# Shaping a nanobody against a DUF2789 protein

The surface this nanobody covers is an acidic, largely helical region near the C-terminal end of its target, a DUF2789 domain-containing protein from Oceanospirillaceae. Isoleucines lie among its aspartates and glutamates, with loops bordering the site. All structures and binding effects described here are predicted by computation rather than measured in a laboratory.

Target sequence: MLYYDTEMQQLFKQLGLNDDPDSIDDFIEQNKIYTHELHIADAPCWSKSQSDFLRESIYYDSKWSDSIDELDIILRN

Starting nanobody sequence: DVQLVESGGGLVQPGGSLRLSCAASESIFSGRAMAWYRQGPGEQRELVAVISSSGIISYADSVKGRFTISRDNAKNMVYLLMSNLRPEDTAVYYCNRLYYEPWGQGTQVTVSS

Predicted structure:
């Protein structure tokens, strides 16, 4: 059983997604990334604005970058 | 400002073990996921293992059960313990922060009898 801390829930809210733990679990299960070289922002599950946010946050080392790194790893398990 | 230094590579027989080390600057390392990649002869660089700042880990399928990534946040170090090495593990191994452009020199691992 996984719990998601406040930072992960805030990331989901920022992305415009439901941020309750069950919804986060569902999103992860439905959107696994199996291609090792694929940048997280290029995954097919994102809208253009979601993709742009992720890419810019990583590039500029924003406050979101730690949570995005964790989501990246979780999506690839 | 290249501040990634890989070490610990060498020549080893099949079935052997090696431990790679990576020293990273705080500005690259702190709060970010760190990863090991490898590039074999004539191949593209591929992700081998990644570890988040909090210790969440993922491995490429080809190395699961044989390789272990770890990090020491106090020393800004990342490690890759490689066990049961095979000839196909022969590559230059690089460490880096996930999605960071500048690369270190890498460390050569050669698995041959």

Residues are numbered sequentially along each chain, not by an antibody numbering scheme. Each candidate carries one replacement in the binder and is compared with the parent sequence, the best design up to that point.

## 1. Arg97Met

The binder bearing Arg97Met is predicted to hold the target far less well than the parent sequence. Arg97, in CDR3, forms a salt bridge with Asp61 in a target loop. Methionine is long and flexible but uncharged, and the candidate yields no reliable model of the complex. Losing the charge pair is the likely cause. Arg97 stays.

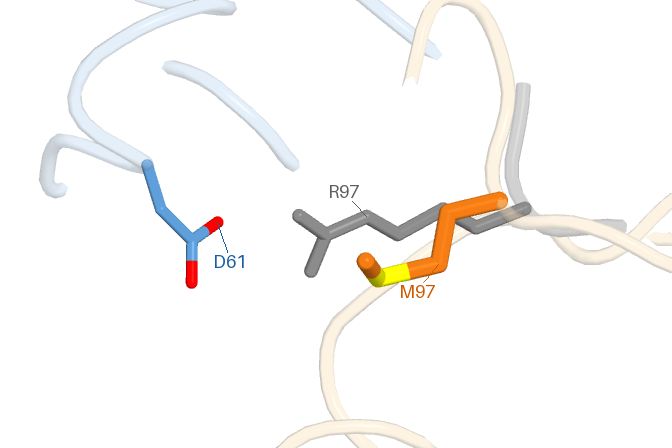
Arg97Met beside target Asp61, with the old side chain in gray, the new one in orange and target residues in blue. Each close-up shows one of several predicted models, with close polar atoms joined by dashes; some don't hold up in repeat predictions, and the text doesn't count them.

## 2. Ile56Leu

Following Ile56Leu, predicted binding is enhanced. In CDR2, Ile56 rests against target Glu70, Ile73 and Ile74. Leucine keeps the contacts with the isoleucines, while binder Ser52 gains a hydrogen bond to Glu70. Moving the side-chain branch away from the backbone may let the loop settle more comfortably on the helix. This candidate becomes the parent sequence.

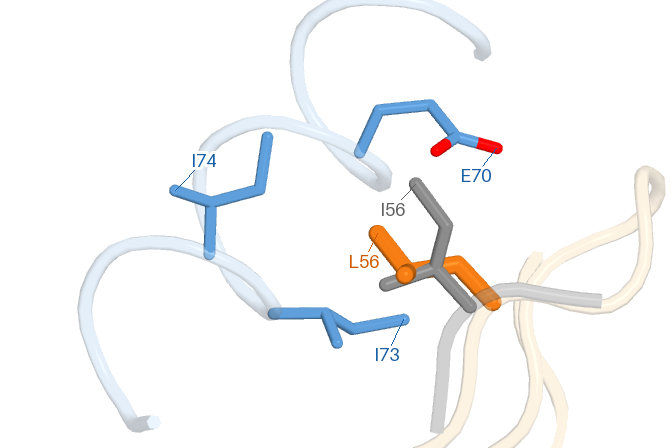
Ile56Leu with target Glu70, Ile73 and Ile74.

## 3. Tyr99Met

The Tyr99Met variant shows much poorer computed binding. Tyr99, in CDR3, lies against target His39, Ile40, Ile58 and Asp72, and hydrogen-bonds to Asp72, Arg76 and the backbone of Ile40. Methionine retains only the packing with His39 and Ile58. This site appears to need both a broad ring and a polar group, so tyrosine is kept.

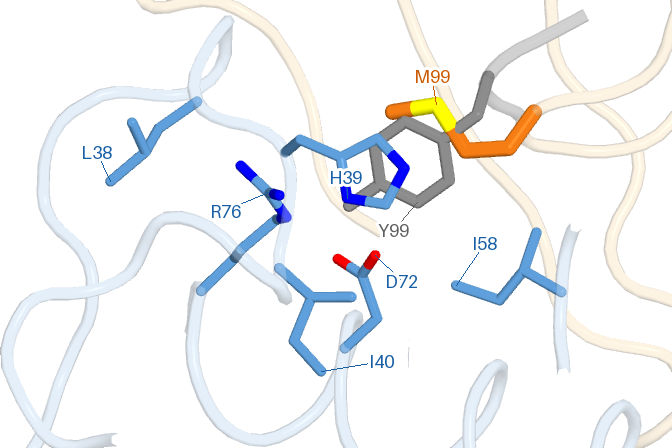
Tyr99Met among target Leu38, His39, Ile40, Ile58, Asp72 and Arg76.

## 4. Arg32Phe

Next to the parent sequence, the Arg32Phe variant is expected to bind far worse. Arg32, in CDR1, forms salt bridges with target Asp61 and Asp69 and leans on Ser65. With phenylalanine, no dependable binding arrangement emerges. A nonpolar ring presumably has little to offer these carboxylates, and the replacement is dropped.

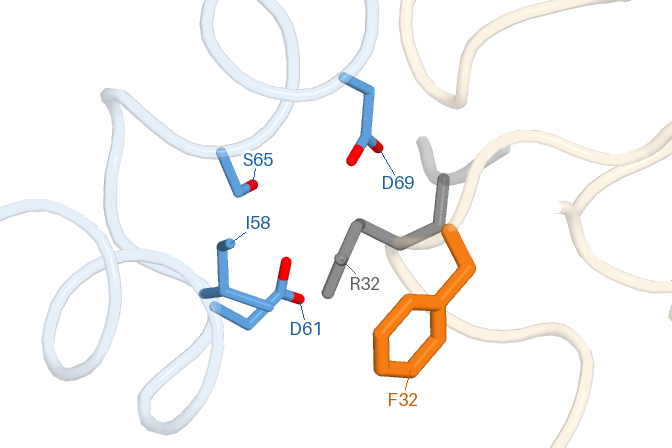
Arg32Phe with target Ile58, Asp61, Ser65 and Asp69.

## 5. Ser58Asp

If we introduce Ser58Asp, we see much looser predicted binding. In the parent sequence, this CDR2 serine only grazes target Ile73, Arg76 and Asn77. Aspartate sits against Asn77 without forming a salt bridge to Arg76. The contacts alone do not explain so large a loss, though an unpaired negative charge near an acidic target may be costly. The parent sequence stands.

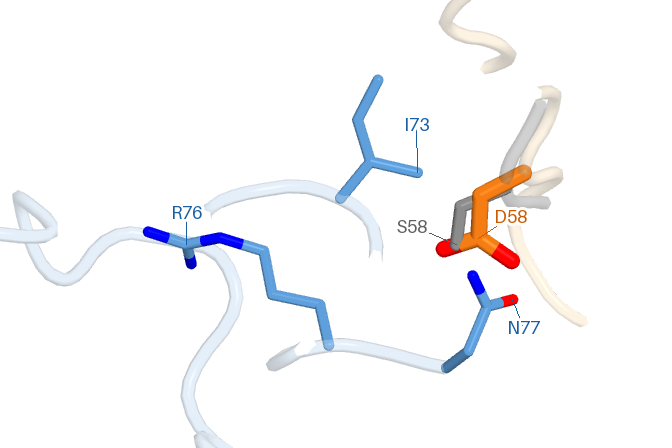
Ser58Asp near target Ile73, Arg76 and Asn77.

## 6. Arg32Lys

Upon Arg32Lys, the complex is predicted to form less readily. Lysine keeps the salt bridge to target Asp61 and hydrogen-bonds to Ser65, but pairs with Asp66 in place of Asp69. Positive charge alone seems insufficient: arginine's broad guanidinium group may be better suited to spanning Asp61 and Asp69. Arginine remains.

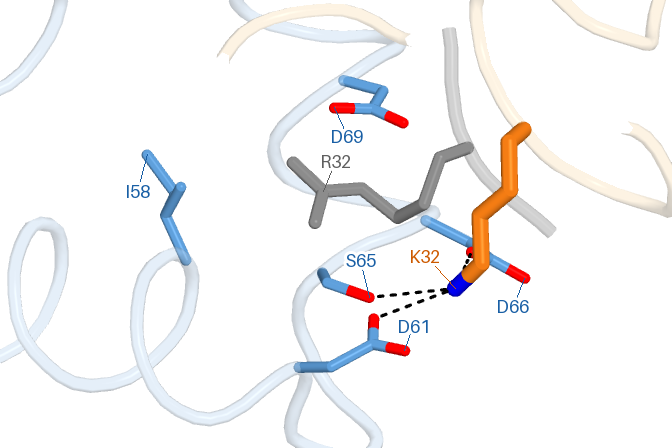
Arg32Lys with target Ile58, Asp61, Ser65, Asp66 and Asp69.

## 7. Ser52Met

The binder bearing Ser52Met attaches to the target far more weakly in the prediction. Ser52, in CDR2, hydrogen-bonds to target Glu70, whereas the methionine candidate cannot be placed on the target with confidence. The longer side chain lacks a hydroxyl and may also crowd the helix. It is not carried forward.

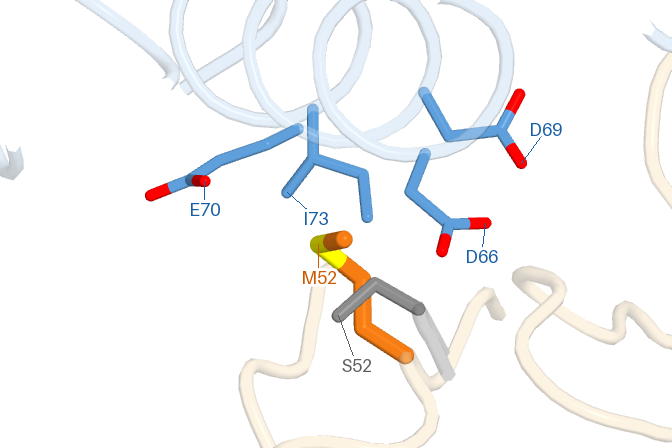
Ser52Met facing target Asp66, Asp69, Glu70 and Ile73.

## 8. Leu56Pro

Following Leu56Pro, modelled binding is sharply reduced. Leu56 lies on target Ile73 and Ile74. Proline touches Glu70 and Ile73 but no longer reaches Ile74, and the hydrogen bond from binder Ser52 to Glu70 disappears. Its short, rigid ring probably covers less of the hydrophobic patch and alters the CDR2 loop. Leucine is retained.

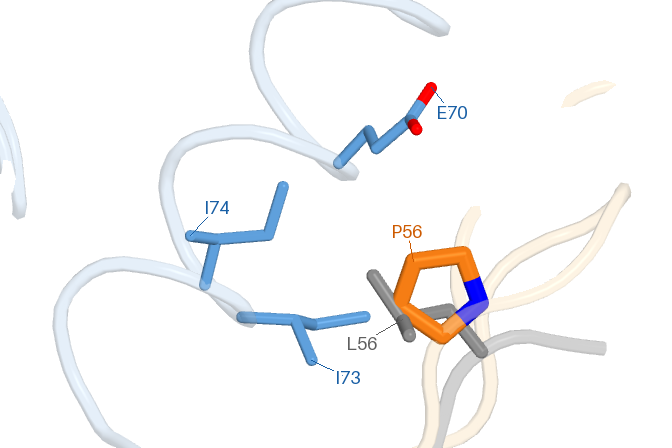
Leu56Pro with target Glu70, Ile73 and Ile74.

## 9. Ile57Val

The Ile57Val variant shows essentially unchanged predicted binding. Ile57, in CDR2, hydrogen-bonds to target Asn77 through its backbone, while valine only brushes Ile73 and Asn77. The similar result suggests that neither this bond nor isoleucine's extra carbon contributes much. With no clear gain, Ile57 stays.

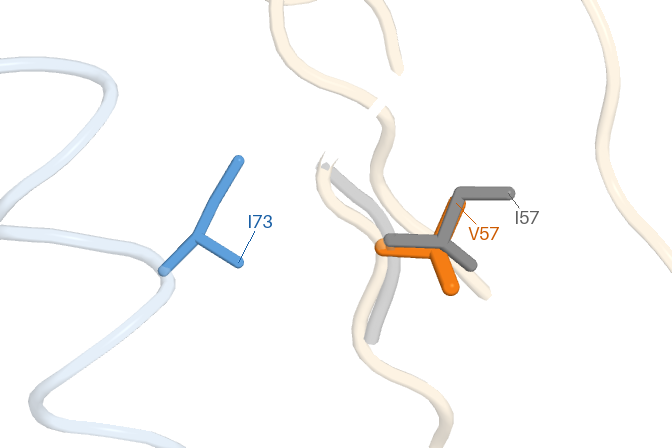
Ile57Val near target Ile73.

## 10. Ser52Phe

Compared with the parent sequence, the Ser52Phe variant is computed to bind far worse. Phenylalanine cannot supply serine's hydrogen bond to target Glu70, and again no trustworthy complex is obtained. Together with the methionine result, this suggests a need for a small polar residue, although added bulk and the missing hydroxyl cannot be told apart as causes. Serine is kept.

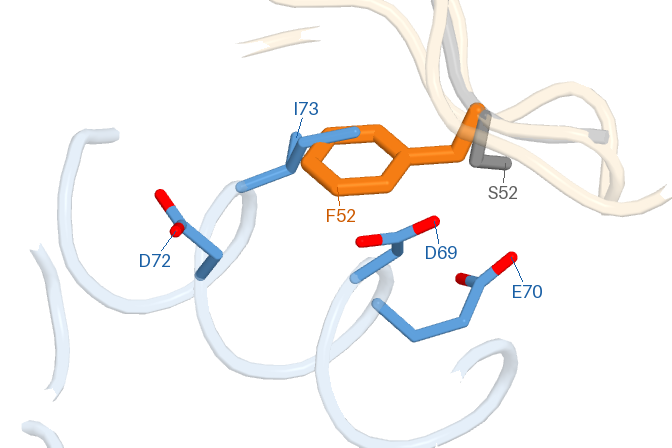
Ser52Phe laid onto the parent sequence's pose, with target Asp69, Glu70, Asp72 and Ile73.

## 11. Leu98Arg

If we introduce Leu98Arg, the prediction is tighter binding. Leu98, in CDR3, presses a nonpolar side chain against target Asp72. Arginine turns that contact into a salt bridge. It also comes close to the like charge of target Arg76, but the attraction apparently outweighs the repulsion. This candidate, carrying Leu56 and Arg98, becomes the parent sequence.

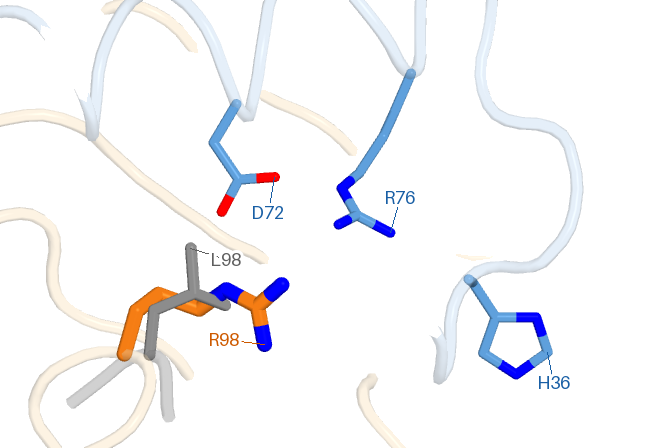
Leu98Arg with target His36, Asp72 and Arg76.

## 12. Val50Tyr

Upon Val50Tyr, the modelled complex forms less readily. Val50, in CDR2, touches target Ile73. Tyrosine keeps that contact, extends to Asp72 and Arg76, and hydrogen-bonds to Arg76. These added contacts do not account for the decline. Perhaps the large ring crowds a region already engaged by binder Arg98 and Tyr99. Valine stays.

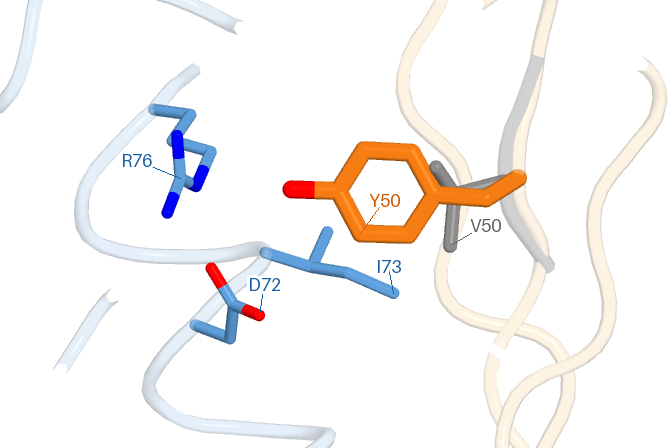
Val50Tyr against target Asp72, Ile73 and Arg76.

## 13. Ser27Ala

The binder bearing Ser27Ala is expected to hold the target about as well as the parent sequence. Ser27, in CDR1, scarcely reaches target Asp61, and alanine makes no lasting contact. The hydroxyl seems dispensable at this edge of the interface. The parent sequence is left as it is.

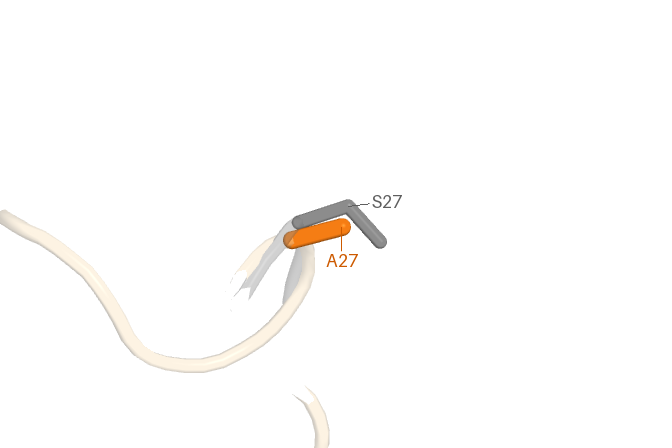
Ser27Ala, with no target residue close enough to be drawn.

## 14. Arg32Lys

Following Arg32Lys, now in the parent sequence containing Arg98, predicted binding is again reduced. Lysine pairs with target Asp61 and Asp66, giving up arginine's contacts with Asp69 and Ser65. Binder Ser53 also loses its hydrogen bond to Asp66. The same shift in both backgrounds supports the inference that reaching Asp69 matters. Arg32 is retained.

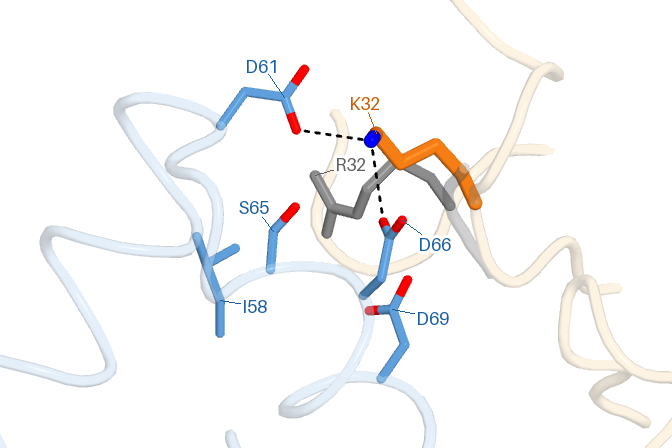
Arg32Lys with target Ile58, Asp61, Ser65, Asp66 and Asp69.

## 15. Ser58Leu

The Ser58Leu variant shows better computed binding. In the current parent sequence, Ser58 hydrogen-bonds to target Asn77. Leucine gives up that bond and nestles against His36, Arg76 and Asn77. Considered alongside the aspartate result, this suggests that the position benefits from an uncharged side chain large enough to cover these residues. The candidate becomes the parent sequence.

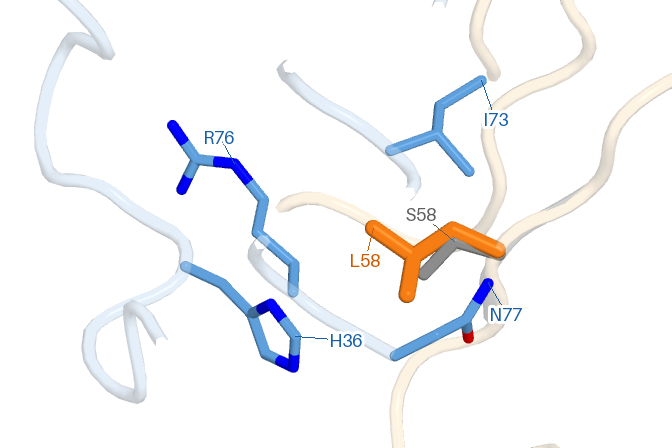
Ser58Leu with target His36, Ile73, Arg76 and Asn77.

## 16. Arg97Asn

Next to the parent sequence, the Arg97Asn variant is predicted to bind far worse. The salt bridge to target Asp61 is lost, and the shorter, neutral asparagine finds no stable partner. Binder Tyr99 also loses its hydrogen bond to the backbone of target Ile40. Neither a polar nor a nonpolar neutral residue has substituted for Arg97, which points to its charge and perhaps a role in positioning CDR3. Arginine stays.

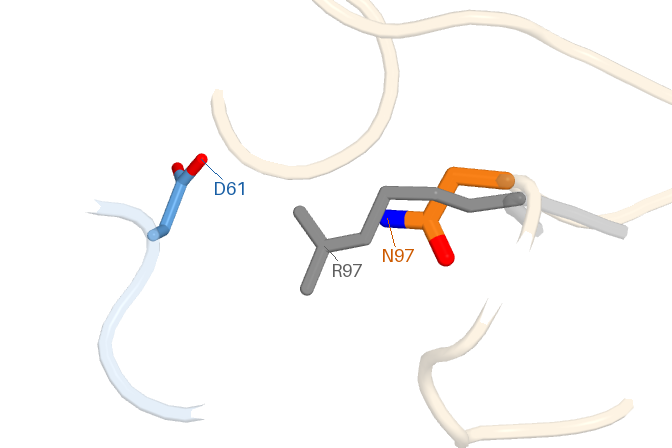
Arg97Asn beside target Asp61.

## The resulting design

The best design combines Ile56Leu, Leu98Arg and Ser58Leu. It is predicted to bind far better than the starting nanobody, and its interface is modelled with confidence.

Final sequence: DVQLVESGGGLVQPGGSLRLSCAASESIFSGRAMAWYRQGPGEQRELVAVISSSGLILYADSVKGRFTISRDNAKNMVYLLMSNLRPEDTAVYYCNRRYYEPWGQGTQVTVSS

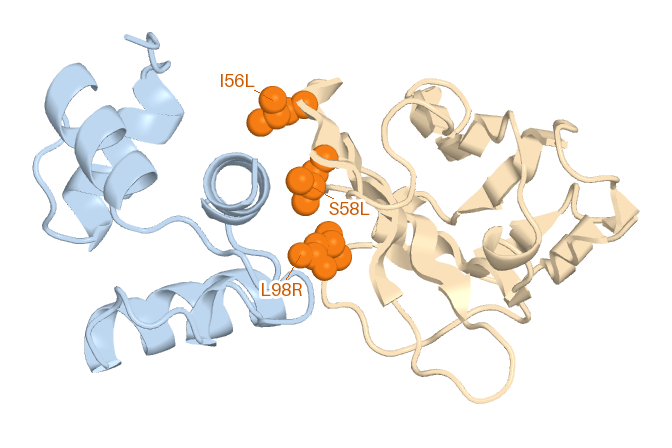
The whole final complex, with the target in pale blue, the binder in pale orange and the side chains that differ from the start as orange spheres.

## What this target wants from a binder

The predictions favor arginines facing the target's aspartates: binder Arg32 toward Asp61 and Asp69, Arg97 toward Asp61, and Arg98 toward Asp72. Beside them, Tyr99 supplies both ring packing and hydrogen bonds around target Ile40, Asp72 and Arg76.

In CDR2, they favor a small polar Ser52 facing target Glu70 and a compact Val50 on Ile73. Leucine suits binder position 56, over target Ile73 and Ile74, and position 58, against His36, Arg76 and Asn77. Binder positions 27 and 57 tolerate the conservative replacements tried.

The predictions argue against neutral residues at binder positions 32 and 97, and even lysine at 32. They also disfavor methionine at 99, bulky side chains at 50 and 52, proline at 56 and aspartate at 58.